# Substitutions in a minibinder against a haloacid dehalogenase domain hydrolase

The target was a haloacid dehalogenase domain protein hydrolase from Cyanophyceae.

Target sequence: MRLILDFDGVIADLSERYYRVYRWSLTEIATPEQTITPLSKTDFWQLERLKTTRPEIALKSGLTNSQTKQYIQLRKENAHALKNMIHDRIIDGSLQALQIAKSLGWEIMTVTMRRHSELAEVIRLNPRLEEFFPGDRRFTKPEEAEHDRDLNQKPLLLKTTLASLSPAESTWMVGDTEADIRAAQTCNIPVIAVLSGIRDRQILEDFRPDYIANDLLEAVTLIQTKL

Starting binder sequence: SERERFRARMREVEALVDEVERLLDASSDPGSAEIRRKYEDLKAQVDELDEEASSSSSSSGGDEDDDDLLELYYRLAEELLEELRRRQ

Predicted complex (target, then binder):
Amino acid sequence: MRLILDFDGVIADLSERYYRVYRWSLTEIATPEQTITPLSKTDFWQLERLKTTRPEIALKSGLTNSQTKQYIQLRKENAHALKNMIHDRIIDGSLQALQIAKSLGWEIMTVTMRRHSELAEVIRLNPRLEEFFPGDRRFTKPEEAEHDRDLNQKPLLLKTTLASLSPAESTWMVGDTEADIRAAQTCNIPVIAVLSGIRDRQILEDFRPDYIANDLLEAVTLIQTKL
Amino acid sequence: SERERFRARMREVEALVDEVERLLDASSDPGSAEIRRKYEDLKAQVDELDEEASSSSSSSGGDEDDDDLLELYYRLAEELLEELRRRQ
Repeated sequence: MRLILDFDGVIADLSERYYRVYRWSLTEIATPEQTITPLSKTDFWQLERLKTTRPEIALKSGLTNSQTKQYIQLRKENAHALKNMIHDRIIDGSLQALQIAKSLGWEIMTVTMRRHSELAEVIRLNPRLEEFFPGDRRFTKPEEAEHDRDLNQKPLLLKTTLASLSPAESTWMVGDTEADIRAAQTCNIPVIAVLSGIRDRQILEDFRPDYIANDLLEAVTLIQTKL
Repeated sequence: SERERFRARMREVEALVDEVERLLDASSDPGSAEIRRKYEDLKAQVDELDEEASSSSSSSGGDEDDDDLLELYYRLAEELLEELRRRQ
């Protein structure tokens, strides 16, 4: 049994890092005379899960429409800065799920749109993850890759990853976005979409994953019932 | 294609912005001064986005952020039009 995992929203909780960059971006852009009304972390994260646009989030926070472009730029530049990876936390239950999968003899690997350096930093900061994702089990977005949408790139990354591996008798994918669902479908492997990440349930349902689970622990349990 | 859809949407936004200008030019209402300032800001933002998307089309044109900005500009143009039509 081969278990292919997205990292963000399945293992790592990004919400604190995204929220801190959001708050910092507002303070960098606002003039001293401007009234800013930052969203709570809960409200901010709910809007992100609904795929609310970056301009709309900026406007809801009290920025002007002329400031929305700067907000977008600051998020692009800082959301994936290595210094900010310290804020990523392991999602509750994910270590337990990884331990169960390992105890069953499953081949565990990650296929992620993070760059290699970003993934390495989060694992360095969370060393209990290292036993599940040694270097030959980490498949990342190339550092020099052209900018393109995850929906277009994730299928190519997954296809390339699978081509580099020996055949497996059974393969399952677990991810938290439509890019994961589409990638798995393109490669003809079953996919479980988890609600622990950056998407509302309805958005995931629209892409027709094979199953939806609350988190990785539930996903691993479900796979066991299908074997 | 995504580029073709972006260009079609850009033309729609530009048409709305042109109509806003037409209504502003026909008006002598002092309350329209604030609307004209918003129009001028919007026109500048639309022109900047159009220029940037053209010059970077080989590496970053047509990304989701450009689409999101264009949709914002569409909505702002509609709001200005609706306000101007209420004053007619």

All structures and outcomes here were computed rather than measured, and real binding may differ.

## Helix 1, the loop and the end of helix 2

Trial 1 introduced E2D/S60A, which was predicted to be beneficial and became the parent. In helix 1, binder E2 had formed a salt bridge with target R149 while lying near the like charge of target D148. The shorter D2 kept the bridge, avoided D148 in this model and hydrogen-bonded to target N152. In the binder's loop, A60 grazed target D148, where serine had made no lasting contact, and the G61 backbone gained a hydrogen bond to target R149. Either substitution could have supplied the benefit.

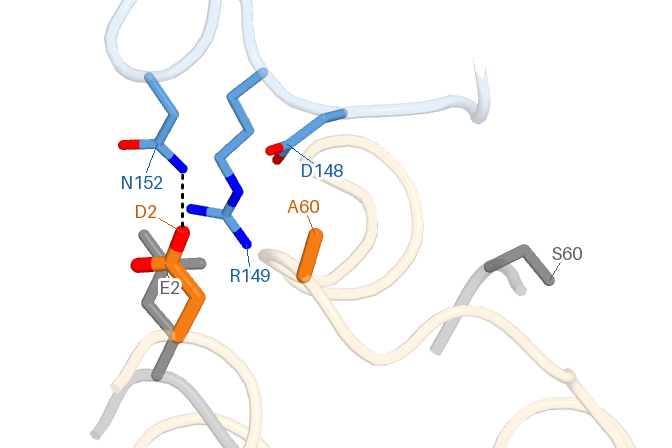
Binder substitutions E2D/S60A, with old side chains in gray, new ones in orange and target D148, R149 and N152 in blue. Only one of the repeated predictions is pictured each time, with dashes for its possible hydrogen bonds; the text goes by what most predictions agree on, which may be fewer bonds.

Trial 2, E52A/A60S, ranked lower than the parent and was dropped. Alanine at binder position 52, in helix 2, removed a salt bridge to target K69. The restored serine only brushed target H147 and D148, and the binder's G61 backbone lost its hydrogen bond to target R149. Both polar losses were plausible causes.

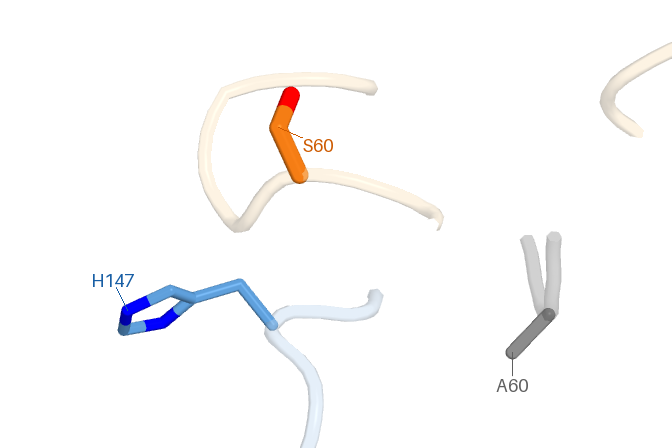
Binder substitution A60S with target H147, the old binder superimposed on the new pose.

## Helix 3 and the loop leading into it

In trial 3, E64L/L72Y was strongly disfavored by the calculation. Binder E64 had rested against target R149, whereas leucine there found no steady partner. Binder L72 had packed against target T68, but the bulkier tyrosine lay against target N65 and K69, and the pose shifted. Binder D68 traded its contact with target T53 for a salt bridge to target R54, while binder D63 and L76 parted from target K76 and N65, respectively. The ring may not have fitted the leucine's site, although its effect could not be separated from that of E64L.

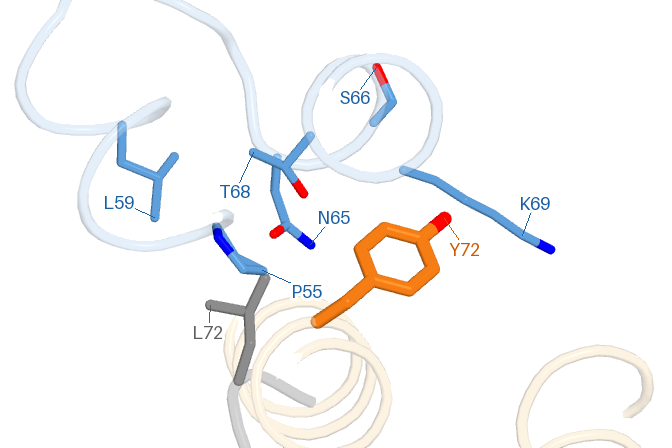
Binder substitution L72Y with target P55, L59, N65, S66, T68 and K69.

Trial 4 made E64R/L72M, and the variant was predicted to bind much more weakly. It could not be placed reliably on the target, so no new contacts could be read. Methionine kept binder position 72 hydrophobic, but arginine put a positive charge where glutamate had met target R149, making repulsion one possible explanation.

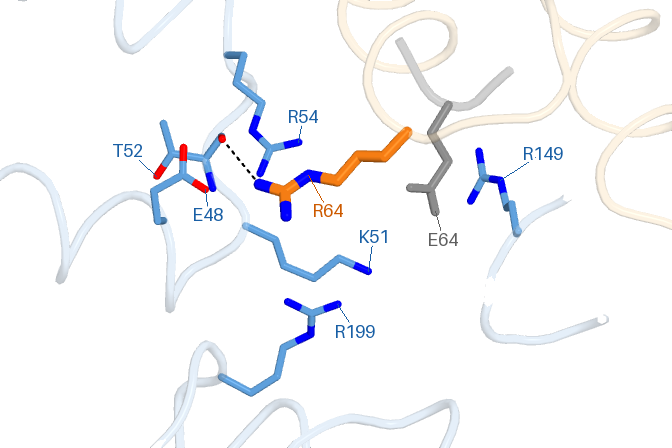
Binder substitution E64R with target E48, K51, T52, R54, R149 and R199.

The G62N/L69V variant of trial 5 ranked far lower, leaving the trial 1 design as the parent. Binder L69 had nestled against target K69 and I72, while the shorter valine only skimmed target P55 and I72. In the loop, G62 had lightly touched target D148 and R149; asparagine grazed only R149, and the binder's G61 backbone hydrogen bond disappeared. Poorer hydrophobic packing, the loss of glycine's flexibility, or both may have been responsible.

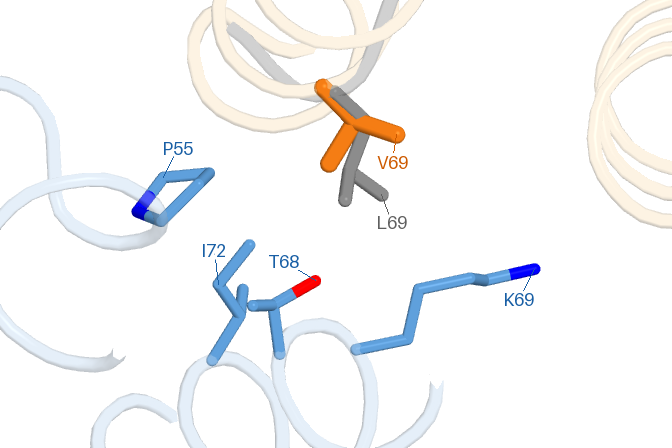
Binder substitution L69V with target P55, T68, K69 and I72.

## Helix 2 and its neighboring helices

Trial 6, Q45M/E48D, was predicted to bind more tightly and was carried forward. Binder Q45 had hydrogen-bonded to the backbone of target N65. Methionine instead packed against target N65 and S66, suggesting that a flexible nonpolar chain could cover this polar surface without that bond. Binder D48 kept the salt bridge that glutamate had made with target K69, and binder L69 gained contact with target T68. Closer packing may have explained the gain, but neither substitution was tested alone.

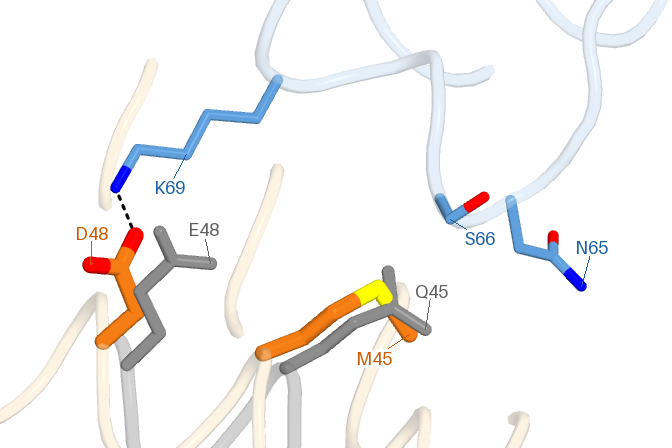
Binder substitutions Q45M/E48D with target N65, S66 and K69.

In trial 7, D41E/D68A was favored by the calculation and gave the next parent. Binder D41 had made no steady contact, whereas the longer glutamate reached target S66. In helix 3, A68 sat against target T53 and P55, as aspartate had. The added reach may have helped, as may placing a small, uncharged, helix-favoring residue against threonine and proline.

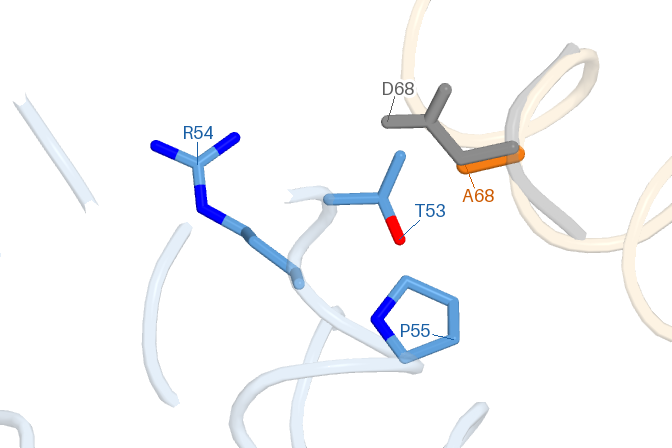
Binder substitution D68A with target T53, R54 and P55.

Trial 8 tested D2E/E41R, which was predicted to be deleterious and was not kept. Arginine at binder position 41 lost the contact with target S66. At binder position 2, aspartate and glutamate now looked alike: each bridged to target R149, hydrogen-bonded to target N152 and lay near target D148. The contacts therefore pointed tentatively to E41R, and suggested that the differences at position 2 in trial 1 were not fixed properties of the two acids.

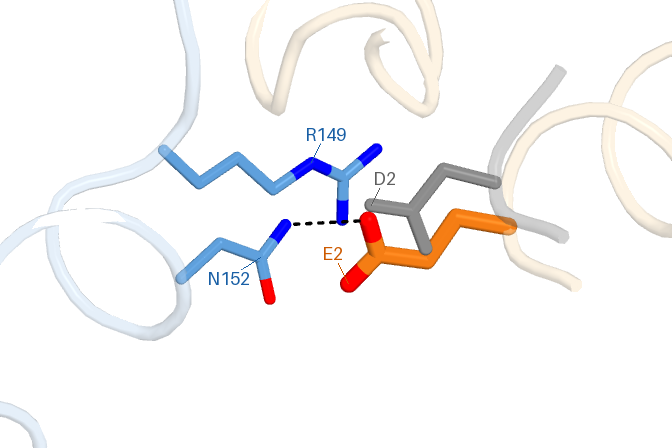
Binder substitution D2E with target R149 and N152.

## The loop junction and the face of helix 3

Trial 9, D63S/E78L, was predicted to be neutral, and the parent was retained. Serine gave up the salt bridge from binder D63 to target K76 and only brushed target R149. Binder D65 also lost its packing and salt bridge with target K76, while binder position 78 had no steady target contact before or after. Pairing with this lysine may have been worth little, as is common for salt bridges that compete with water.

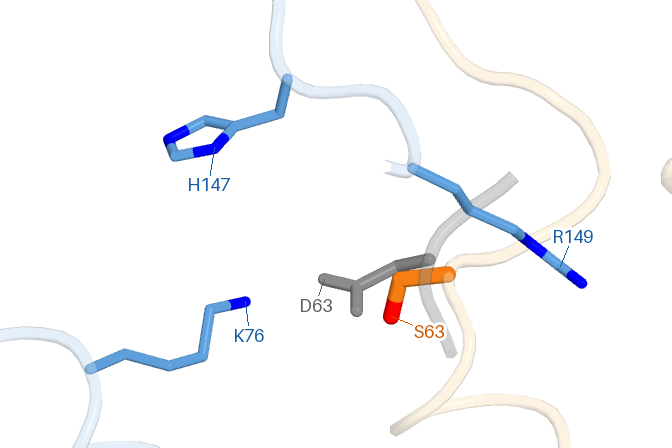
Binder substitution D63S with target K76, H147 and R149.

With E64Q/L72A, trial 10 ranked far below the parent. Binder L72 had by now been packing against target L59 as well as T68, and alanine made only glancing contact with target P55 and N65. The uncharged Q64 scarcely reached target R149, and binder R75 lost its salt bridge to target E56. Removing hydrophobic bulk and removing an acid beside an arginine were both credible causes.

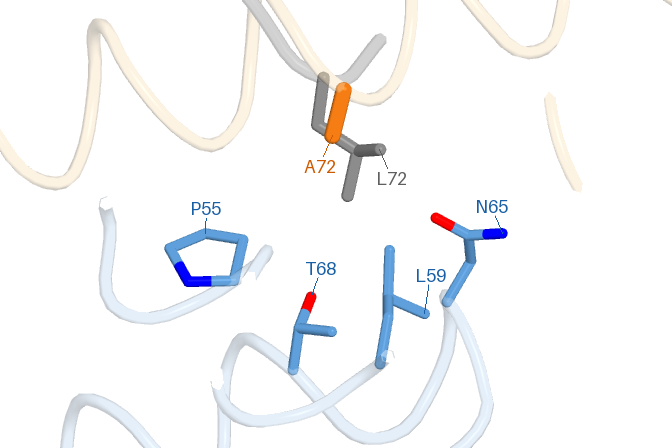
Binder substitution L72A with target P55, L59, N65 and T68.

Trial 11 introduced E41L/A68L, which the calculation heavily disfavored. No dependable pose emerged. In the parent, binder E41 had lain against target S66, and binder A68 against target T53 and P55. Leucine may have been too large for a site that had accepted alanine and aspartate, though the substitution at position 41 could also have contributed.

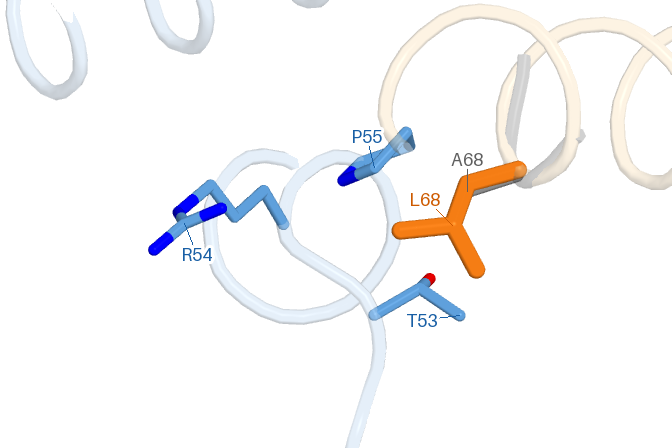
Binder substitution A68L with target T53, R54 and P55, the variant superimposed on the parent's pose.

In trial 12, E64R/L72D was predicted to be severely deleterious. The binder's placement was uncertain, so only the parent's contacts offered clues. Arginine would again have faced target R149, and aspartate would have brought a charge to the patch formed by target L59 and T68, where shedding its water would probably have been costly.

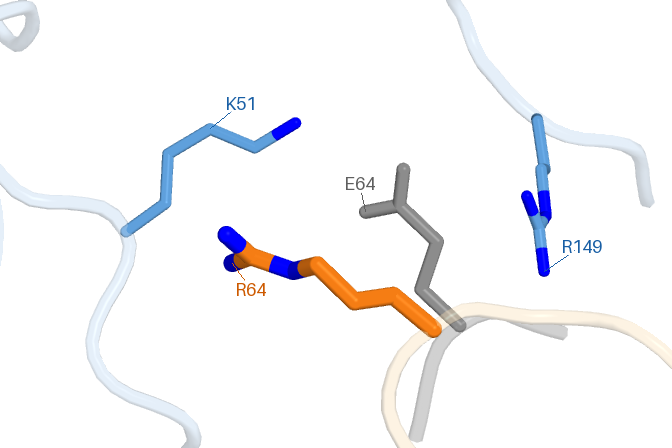
Binder substitution E64R with target K51 and R149.

## Acidic residues facing the target's lysines and arginines

Trial 13, E52D/D63S, ranked about level with the parent and was not adopted. Binder D52 preserved the salt bridge to target K69 despite its shorter side chain. As in trial 9, binder S63 grazed target R149, and binder positions 63 and 65 both let go of target K76, again with little apparent cost.

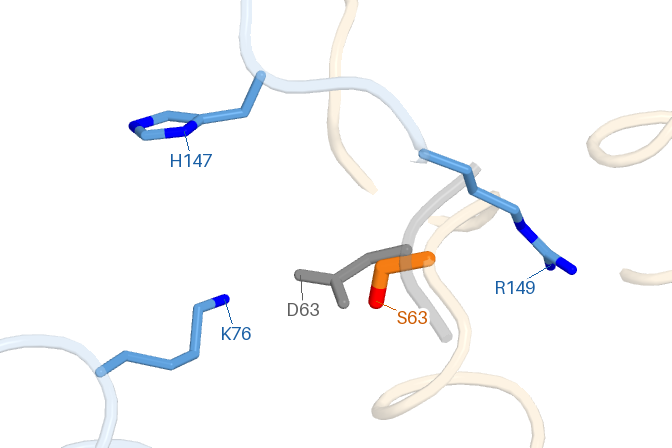
Binder substitution D63S with target K76, H147 and R149.

For E52D/E82A in trial 14, predicted binding was essentially unchanged, and the parent stayed. Aspartate again took over the salt bridge to target K69, and binder position 82 had no steady target partner as glutamate or alanine. Taken with trial 2, this suggested that charge mattered more than length at binder position 52.

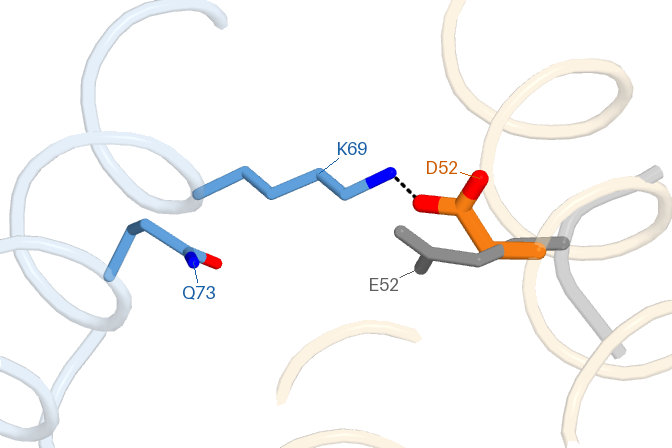
Binder substitution E52D with target K69 and Q73.

Trial 15 made D65R/D67A, which was predicted to bind far more weakly and yielded no reliable pose. Binder D65 had formed salt bridges with target R54 and K76 and packed against target I72 and K76, while binder D67 had paired with target R149. Reversing one charge and removing the other probably spoiled the match to this basic surface. Since the links to target K76 had seemed dispensable, those to the arginines may have mattered more.

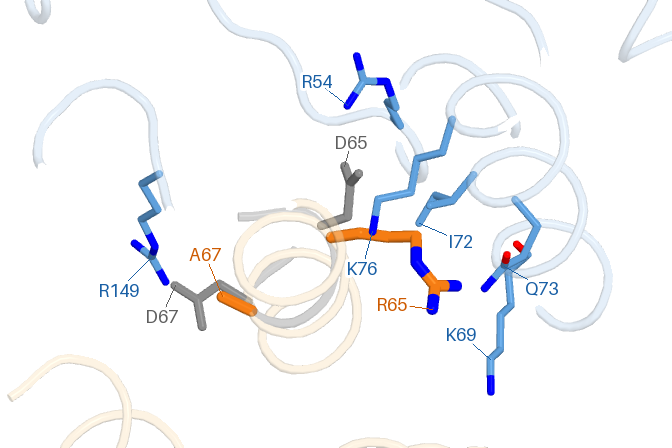
Binder substitutions D65R/D67A with target R54, K69, I72, Q73, K76 and R149, the variant superimposed on the parent's pose.

## The whole interface

The best design was the parent established in trial 7, carrying E2D/D41E/Q45M/E48D/S60A/D68A. It ranked far higher than the starting binder, and its interface was predicted with confidence.

Final binder sequence: SDRERFRARMREVEALVDEVERLLDASSDPGSAEIRRKYEELKAMVDDLDEEASSSSSSAGGDEDDDALLELYYRLAEELLEELRRRQ

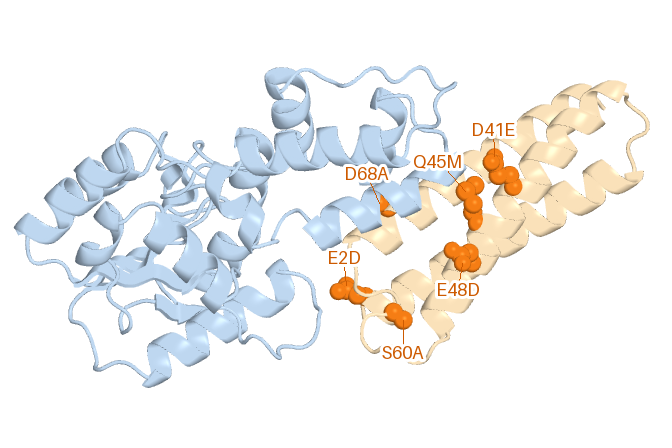
The final complex, with the target in pale blue, the binder in pale orange and side chains that differ from the start as orange spheres.

The predictions favored a hydrophobic strip on helix 3 surrounded by acids, although substitutions always came in pairs and single-position preferences remained inferences. Leucines at binder positions 69 and 72 together covered target P55, L59, T68, K69 and I72, with a small residue at binder position 68 against target T53 and P55. On helix 2, methionine at 45 and glutamate at 41 extended the contact over target N65 and S66. Acids at binder positions 2, 64 and 67 met target R149, binder D65 met target R54, and acids at binder positions 48 and 52 met target K69. Binder R75 and L76 contacted target E56 and N65, respectively, but were never varied.

The calculation tolerated the substitutions tried at binder positions 63, 78 and 82. It disfavored designs that shortened L69 while replacing G62, replaced L72, put leucine at 68, put arginine or leucine at 41, or removed or reversed the binder's negative charges at 52, 64, 65 and 67.